The site on the KEOPS complex Pcc1-like subunit from Haloarculaceae poses a mixed chemical problem. A loop presents a tryptophan among a proline and two threonines, while several arginines lie nearby, so a binder meets nonpolar surface, backbone groups and positive charge together.

Target sequence: MSLQATPPTEVSADVSLRVPRGGSETLEAGVAGVLAAVDGVEDVAVDRVTSVRPTWTDIRVDADVSLTLRVDDERNTADGRTELLQAGFGVMAVNCVDVTGDA

Starting antibody Fv: VH: QVQLVQSGAEVKKPGASVKVSCKASGYTLTEYPMHWVRQAPGQGLEWMGRIDPDNGETKYAPRLQDRVTMTRDTSTSTVYMELSSLRSEDTAVYYCARLDDEEYKGKRPQDYWGQGTTVTVSS VL: DVVMTQSPLSLPVTLGQPASISCKSSQSLEGKYGTIMLNWFQQRPGQSPRRLIYKASNRDSGVPDRFSGSGSGTDFTLKISRVEAEDVGVYYCMQTDQNPATFGQGTRLEIK

Structure prediction before any mutation:
């Protein structure tokens, strides 16, 4: 079922992610790829990488990001936006989800 | 207390398959990758691969990737390693291990190993 | 594959004396972000392996401070400042910088 929300919601967030080792040309591309895989997430921009901690299996990255969420009105709440992002594969933590622009 | 408990010893003929289980307790299985390491009698250690139990993604040692399959069942907190087309040189002790090397949710990294599963391949 | 070469392969040591084990990698383990993915394991007779050192120089929880790791590039060392009876076993270095992860061939430590 395709749900076309009325205007998409622009948000900023502080995220902690597991990024695959060697899967992208840049670390920022890897961060964006993890978030873009979350259903409803579009137009990911990495505003700042704040921590990089390599592990055997992945790279742990803390970052400030800007992105667009397309969720139905019922779930487009502070908790709903946070829950959507936190449910993503490779997402360890989501903090400070702020709406920065919408209709 | 974190524990990794493996299934019992297996005796197999060449060409058969073996599936070894590793049941995790004392932590949430999906938070850490699980590795498999084997050791032939009198020999050193060989890394076989790993599984990320969160999404089931795997990474295998290239020389084994045609014969090894790792899976998980999150409802029973268990990971599995299956090795097919067995040969006599696959005779070894097989270990599962959690080998985190970075802090996660405020906890220092530490390794945990299963007790090992002896697989003997003989004709 | 990155080849890890240990020396010596057999290491008899007198109780209370220091021991030193060398591990050399076939390529540099200097990671892109400055982290060295080099580990040391101990395997006592009849037991599962136990990690002693991760990321070249960090001791795992519960590992005595007589064990220390050092090195960079292609050359790494595990030192035991004063060997005790419970240190008998085989020691392995392992790199996790490149896939597949690879172990050295092992160094057997014995009390003479």

HC and LC mark the antibody's heavy and light chains, each numbered sequentially, and residues without a prefix belong to the target. All structures and binding outcomes here are computational estimates, and none has been measured.

At the start, HC H35, HC W47, HC L99, LC M94, LC T96 and LC A101 surround W56, while HC D52 and HC D54 pair with R18. Each step edits the baseline, meaning the best design so far, and is compared with it.

## Step 1: HC E102->P and LC A101->E

HC E102 in CDR-H3 lies against R53 and T55, and LC A101 in CDR-L3 touches W56. With proline and glutamate in their places, predicted affinity is much lower. No reliable bound arrangement emerges. Proline may distort the loop, or the new charge may be unwelcome beside the indole, but the effects cannot be separated.

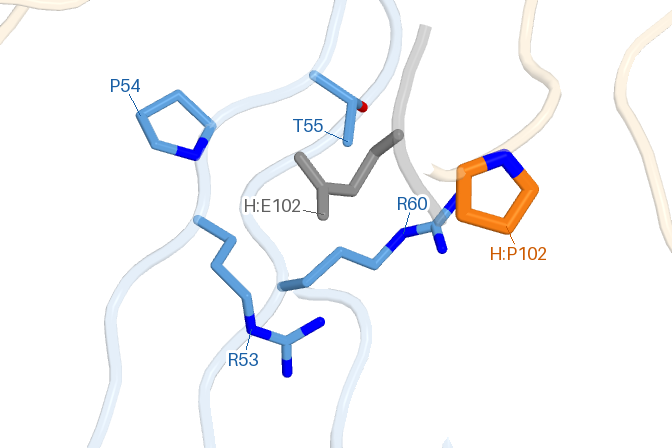
HC E102->P overlaid on the earlier pose, with the old side chain gray, the new one orange, and target R53, P54, T55 and R60 blue. Dashes in these pictures mark polar contacts in a single prediction; the text counts only contacts that most of the models share.

## Step 2: LC K32->D

This edit reverses the charge of a CDR-L1 lysine that only grazes E25. Predicted affinity is higher, and the variant becomes the baseline. The aspartate merely brushes P54. Elsewhere, HC E102 reaches R60 and LC T96 gains a backbone hydrogen bond to R21, while HC D52 loses its salt bridge. An acid plausibly suits this arginine-rich surface better than a base.

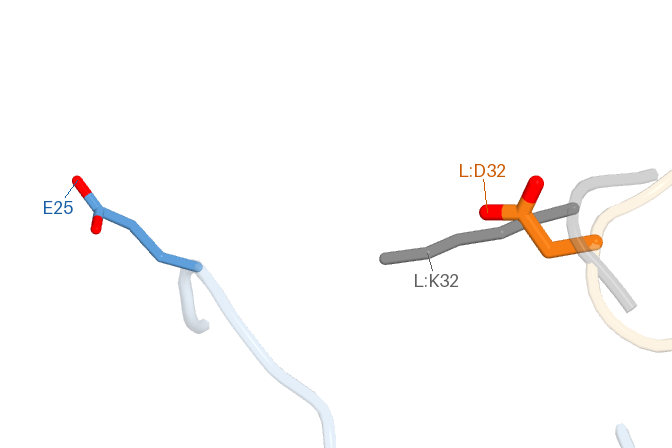
LC K32->D shown with target E25.

## Step 3: HC D101->L

Leucine replaces a CDR-H3 aspartate that rests on T55 and W56 and hydrogen-bonds to the W56 backbone. The result is far lower predicted affinity, and the complex cannot be placed with confidence. Leucine is similar in size but has no polar side-chain atoms, which suggests that the hydrogen bond matters.

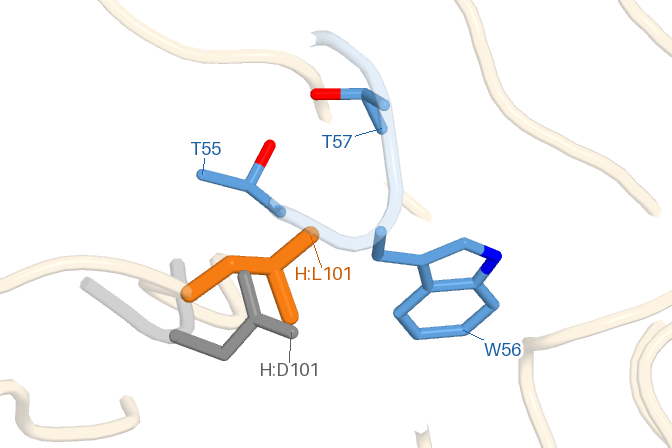
HC D101->L laid onto the earlier pose beside T55, W56 and T57.

## Step 4: HC H35->D

The CDR-H1 histidine that meets W56 becomes aspartate. Predicted affinity falls steeply. The aspartate still touches W56, but HC W47 and LC A101 no longer do, and new salt bridges to R18 and R60 elsewhere fail to compensate. The tryptophan's pocket probably depends on the histidine's shape and tolerates an acid poorly.

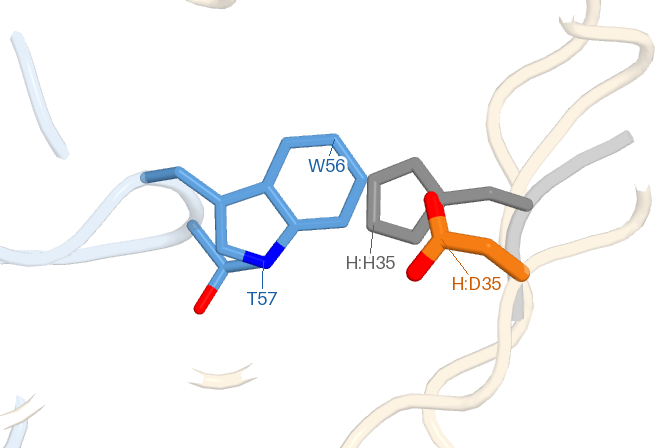
HC H35->D next to target W56 and T57.

## Step 5: LC T96->L

LC T96 in CDR-L3, which contacts W56 and makes a backbone hydrogen bond to R21, changes to leucine. Predicted affinity is much lower. Both interactions survive, although HC D54 leaves F89 and HC E102 trades its R53 contact for a salt bridge to R60. Leucine's shape may shift the fit, but the local contacts do not explain the loss.

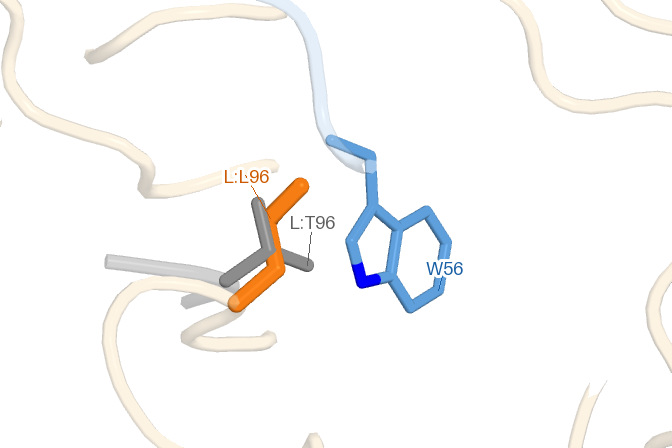
LC T96->L beside target W56.

## Step 6: HC E103->I

Isoleucine takes the place of a CDR-H3 glutamate that scarcely reaches R60. Predicted affinity is essentially unchanged, so the baseline stays. The isoleucine finds no lasting partner, and salt bridges gained elsewhere bring no net benefit. This position appears peripheral.

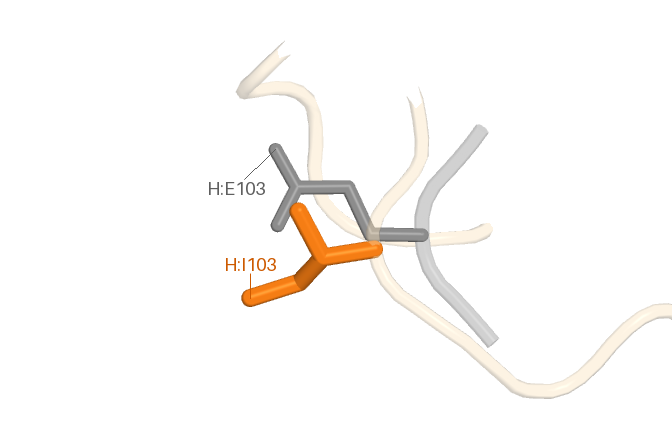
HC E103->I, with no target residue near enough to draw.

## Step 7: HC H35->W

Here the histidine beside W56 grows into a tryptophan. The variant has far lower predicted affinity and no dependable binding geometry. The larger ring probably crowds the space that W56 occupies. Taken with the aspartate result, this points to a narrow requirement for size and chemistry.

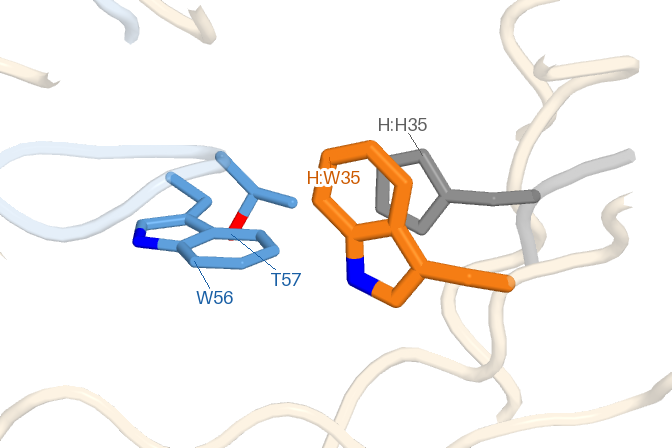
HC H35->W shown with target W56 and T57.

## Step 8: HC P33->L and HC Y104->V

In the baseline, HC P33 of CDR-H1 sits against T57, and HC Y104 of CDR-H3 against M92. Substituting leucine and valine lowers predicted affinity. Leucine keeps the T57 contact, whereas valine has no persistent one. Either the lost M92 contact or the loss of proline's rigidity could be responsible.

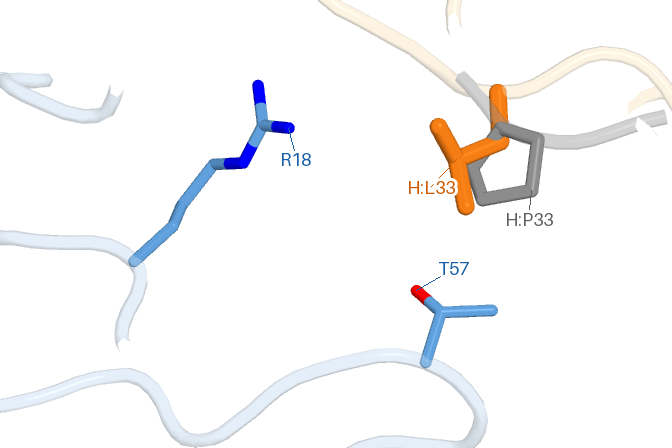
HC P33->L near target R18 and T57.

## Step 9: HC Y104->R

The tyrosine on M92 now changes alone, to arginine. Predicted affinity holds about level, and the edit is not kept. The arginine lies close to the like-charged R60, and HC D101 loses its packing against W56, but other HC aspartates gain salt bridges to R18 and R60. These effects may cancel.

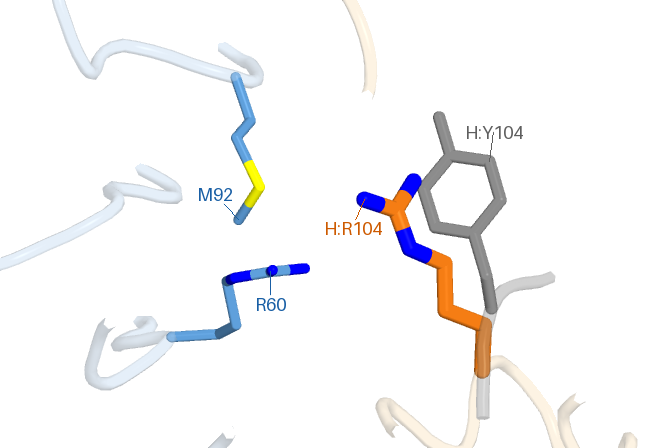
HC Y104->R with R60 and M92, the old binder laid onto the new pose.

## Step 10: HC P33->D and LC T35->L

The proline on T57 becomes aspartate, while a CDR-L1 threonine touching P54 becomes leucine. A large drop in predicted affinity follows, and the bound position is uncertain. Added charge or added bulk might disturb the close fit around the target loop, though neither edit is tested alone.

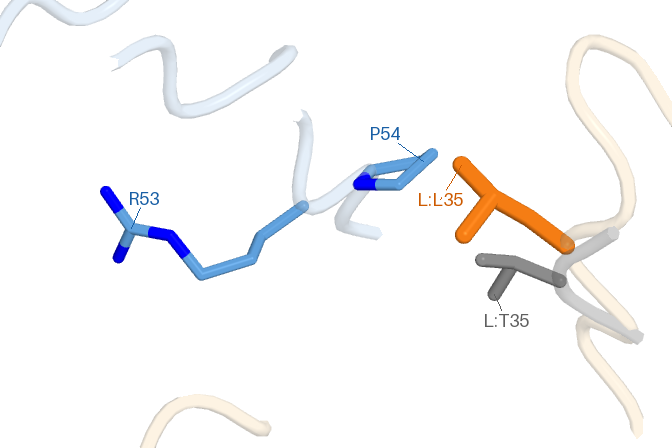
LC T35->L superimposed on the earlier pose, with R53 and P54.

## Step 11: HC E102->D

This edit removes one methylene from the glutamate lying along R53, T55 and R60. Predicted affinity rises, giving a new baseline. The aspartate forms salt bridges with both arginines and keeps T55. HC D100 also pairs with R60, HC D52 with R18 and LC D32 with R21, although some other contacts lapse, including HC D101 packing against W56. The shorter side chain seems to place its carboxylate better between the positive charges.

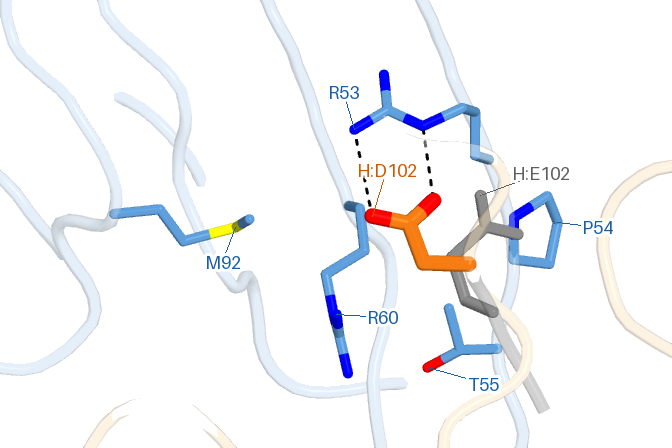
HC E102->D among target R53, P54, T55, R60 and M92.

## Step 12: HC D54->F and HC D102->L

Two acids turn hydrophobic: HC D54 in CDR-H2, which touches F89, and HC D102, which bridges R53 and R60. Predicted affinity is far lower. Both new residues keep the same neighbours, but the salt bridges of HC D102 vanish, as does that of HC D100. Lost charge pairing is a likely cause, though the phenylalanine may contribute.

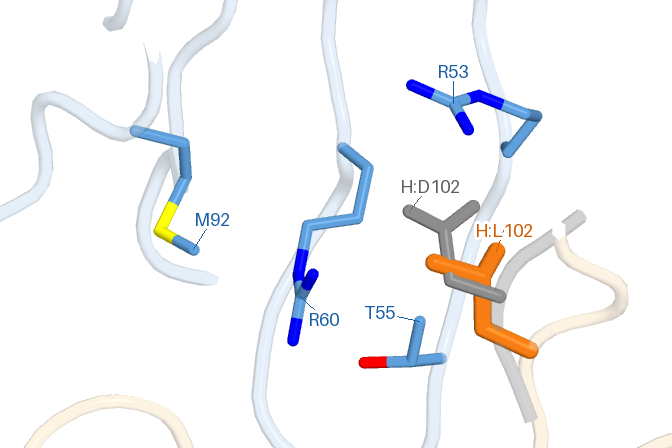
HC D102->L with target R53, T55, R60 and M92.

## Step 13: HC D52->E and LC T96->H

HC D52 in CDR-H2 pairs with R18 and touches F89, while LC T96 flanks W56. Glutamate and histidine leave predicted affinity about the same, and the baseline stands. The glutamate retains R18 but leaves F89 and approaches the like-charged D58. Histidine still meets W56. The edits may each be neutral, or may offset one another.

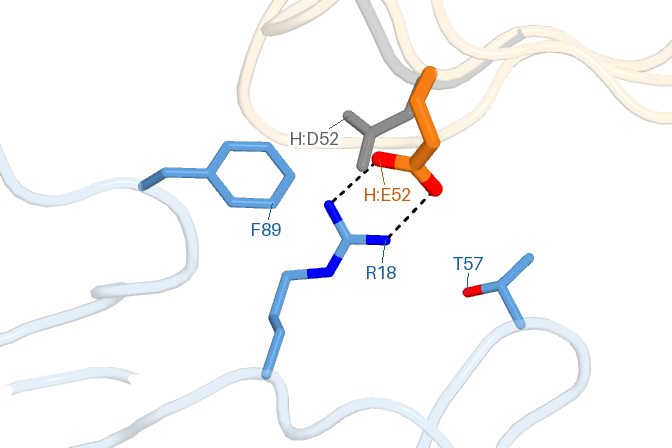
HC D52->E beside target R18, T57 and F89.

## Step 14: HC H35->W and LC M37->Q

Tryptophan replaces the histidine on W56, and glutamine replaces a CDR-L1 methionine lying over P54 and T55. Together they give much lower predicted affinity. The new tryptophan touches W56, which gains contact with HC D101 but parts from HC W47 and LC A101. Glutamine only skims the target. Step 7 suggests that the tryptophan could suffice for the loss, leaving glutamine's share unknown.

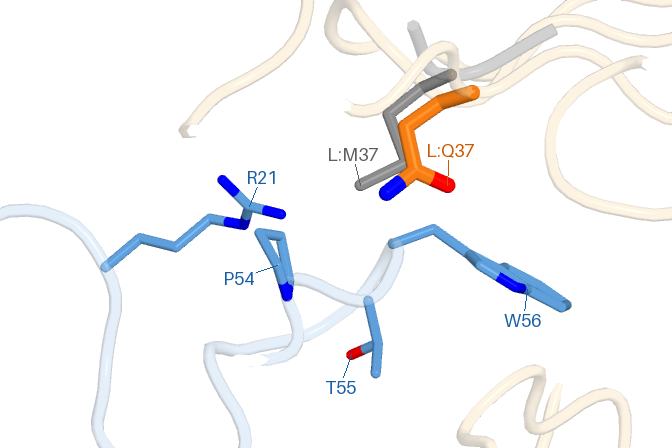
LC M37->Q with target R21, P54, T55 and W56.

## Step 15: HC D52->E and LC D97->N

The aspartate that meets R18 and F89 lengthens to glutamate, and a CDR-L3 aspartate in marginal contact with R21 becomes asparagine. Predicted affinity is higher, and both edits enter the baseline. The glutamate again pairs with R18 near D58, while the asparagine makes no consistent target contact. These contacts offer no clear explanation, and because step 13 also carried a second edit, neither change can take sole credit.

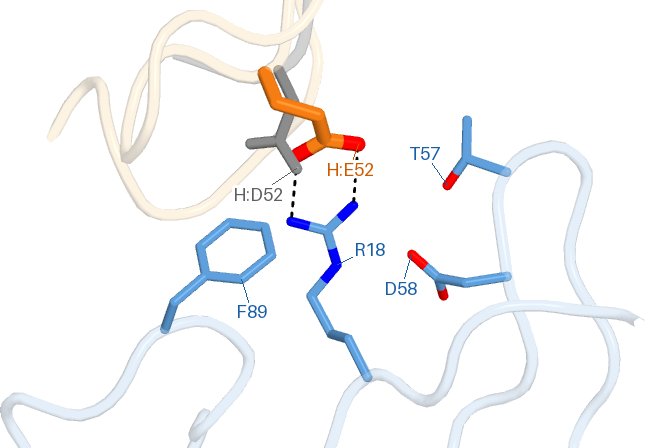
HC D52->E among target R18, T57, D58 and F89.

## Step 16: HC L99->Y

A CDR-H3 leucine lining the W56 pocket becomes tyrosine. Predicted affinity comes out lower. Tyrosine maintains the contact, but its rigid, hydroxyl-bearing ring presumably fits the space less well than a branched aliphatic chain.

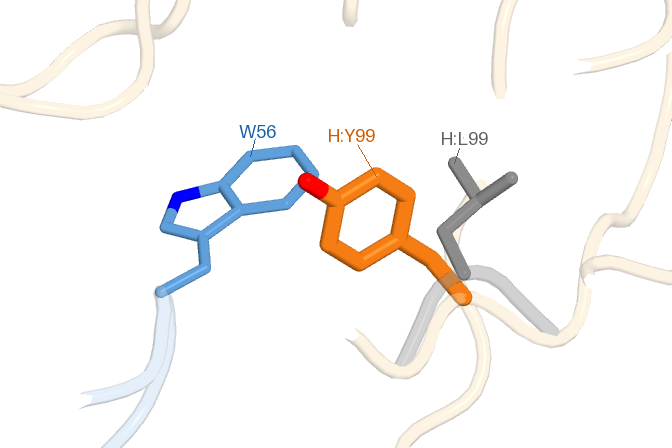
HC L99->Y next to target W56.

## Step 17: HC D101->F

Phenylalanine replaces the aspartate that touches T55 and hydrogen-bonds to the W56 backbone. Predicted affinity drops sharply, and no trustworthy complex is obtained. As with leucine, the likely fault is a nonpolar side chain facing a backbone group that needs a polar partner.

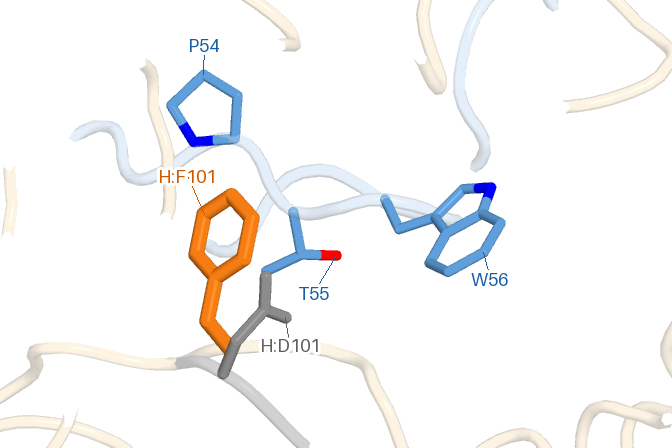
HC D101->F overlaid on the earlier pose, with P54, T55 and W56.

## What the target asks of a binder

The best design is that of step 15, carrying HC D52->E, HC E102->D, LC K32->D and LC D97->N. Its predicted affinity is much higher than that of the start, and its interface is modelled with confidence.

Final sequence: VH: QVQLVQSGAEVKKPGASVKVSCKASGYTLTEYPMHWVRQAPGQGLEWMGRIEPDNGETKYAPRLQDRVTMTRDTSTSTVYMELSSLRSEDTAVYYCARLDDDEYKGKRPQDYWGQGTTVTVSS VL: DVVMTQSPLSLPVTLGQPASISCKSSQSLEGDYGTIMLNWFQQRPGQSPRRLIYKASNRDSGVPDRFSGSGSGTDFTLKISRVEAEDVGVYYCMQTNQNPATFGQGTRLEIK

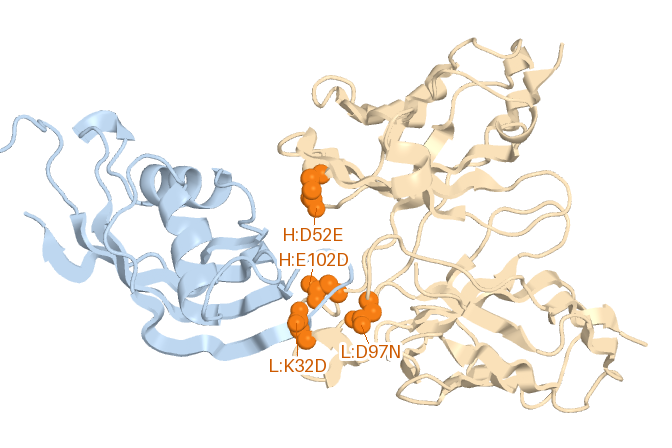
The whole final complex, with the target pale blue, the binder pale orange and side chains that differ from the start as orange spheres.

The predictions favor a closely fitted, uncharged pocket for W56, built from HC H35, HC W47, HC L99, LC M94, LC T96 and LC A101. Beside it, they favor a small hydrogen-bonding side chain, HC D101, facing the target backbone. HC P33 and HC R50 cover T57, while LC Y33, LC T35 and LC M37 cover P54 and T55, and LC K55 hydrogen-bonds to the P54 backbone.

Around this core, the favored design sets acids against the arginines: HC D102 at R53 and R60, HC D100 at R60, LC D32 at R21 and HC E52 at R18. Reach matters as well as charge, since aspartate outranks glutamate at HC 102. HC 103 and HC 104 appear more permissive.

The predictions argue against hydrophobic replacements for HC D101, an acid or a large ring at HC 35, tyrosine at HC 99 and leucine at LC 96, although histidine is tolerated at LC 96 within one pair of edits. Removing the acid at HC 102 or adding one at LC 101 or HC 33 also looks unfavorable, but that evidence comes only from combined edits.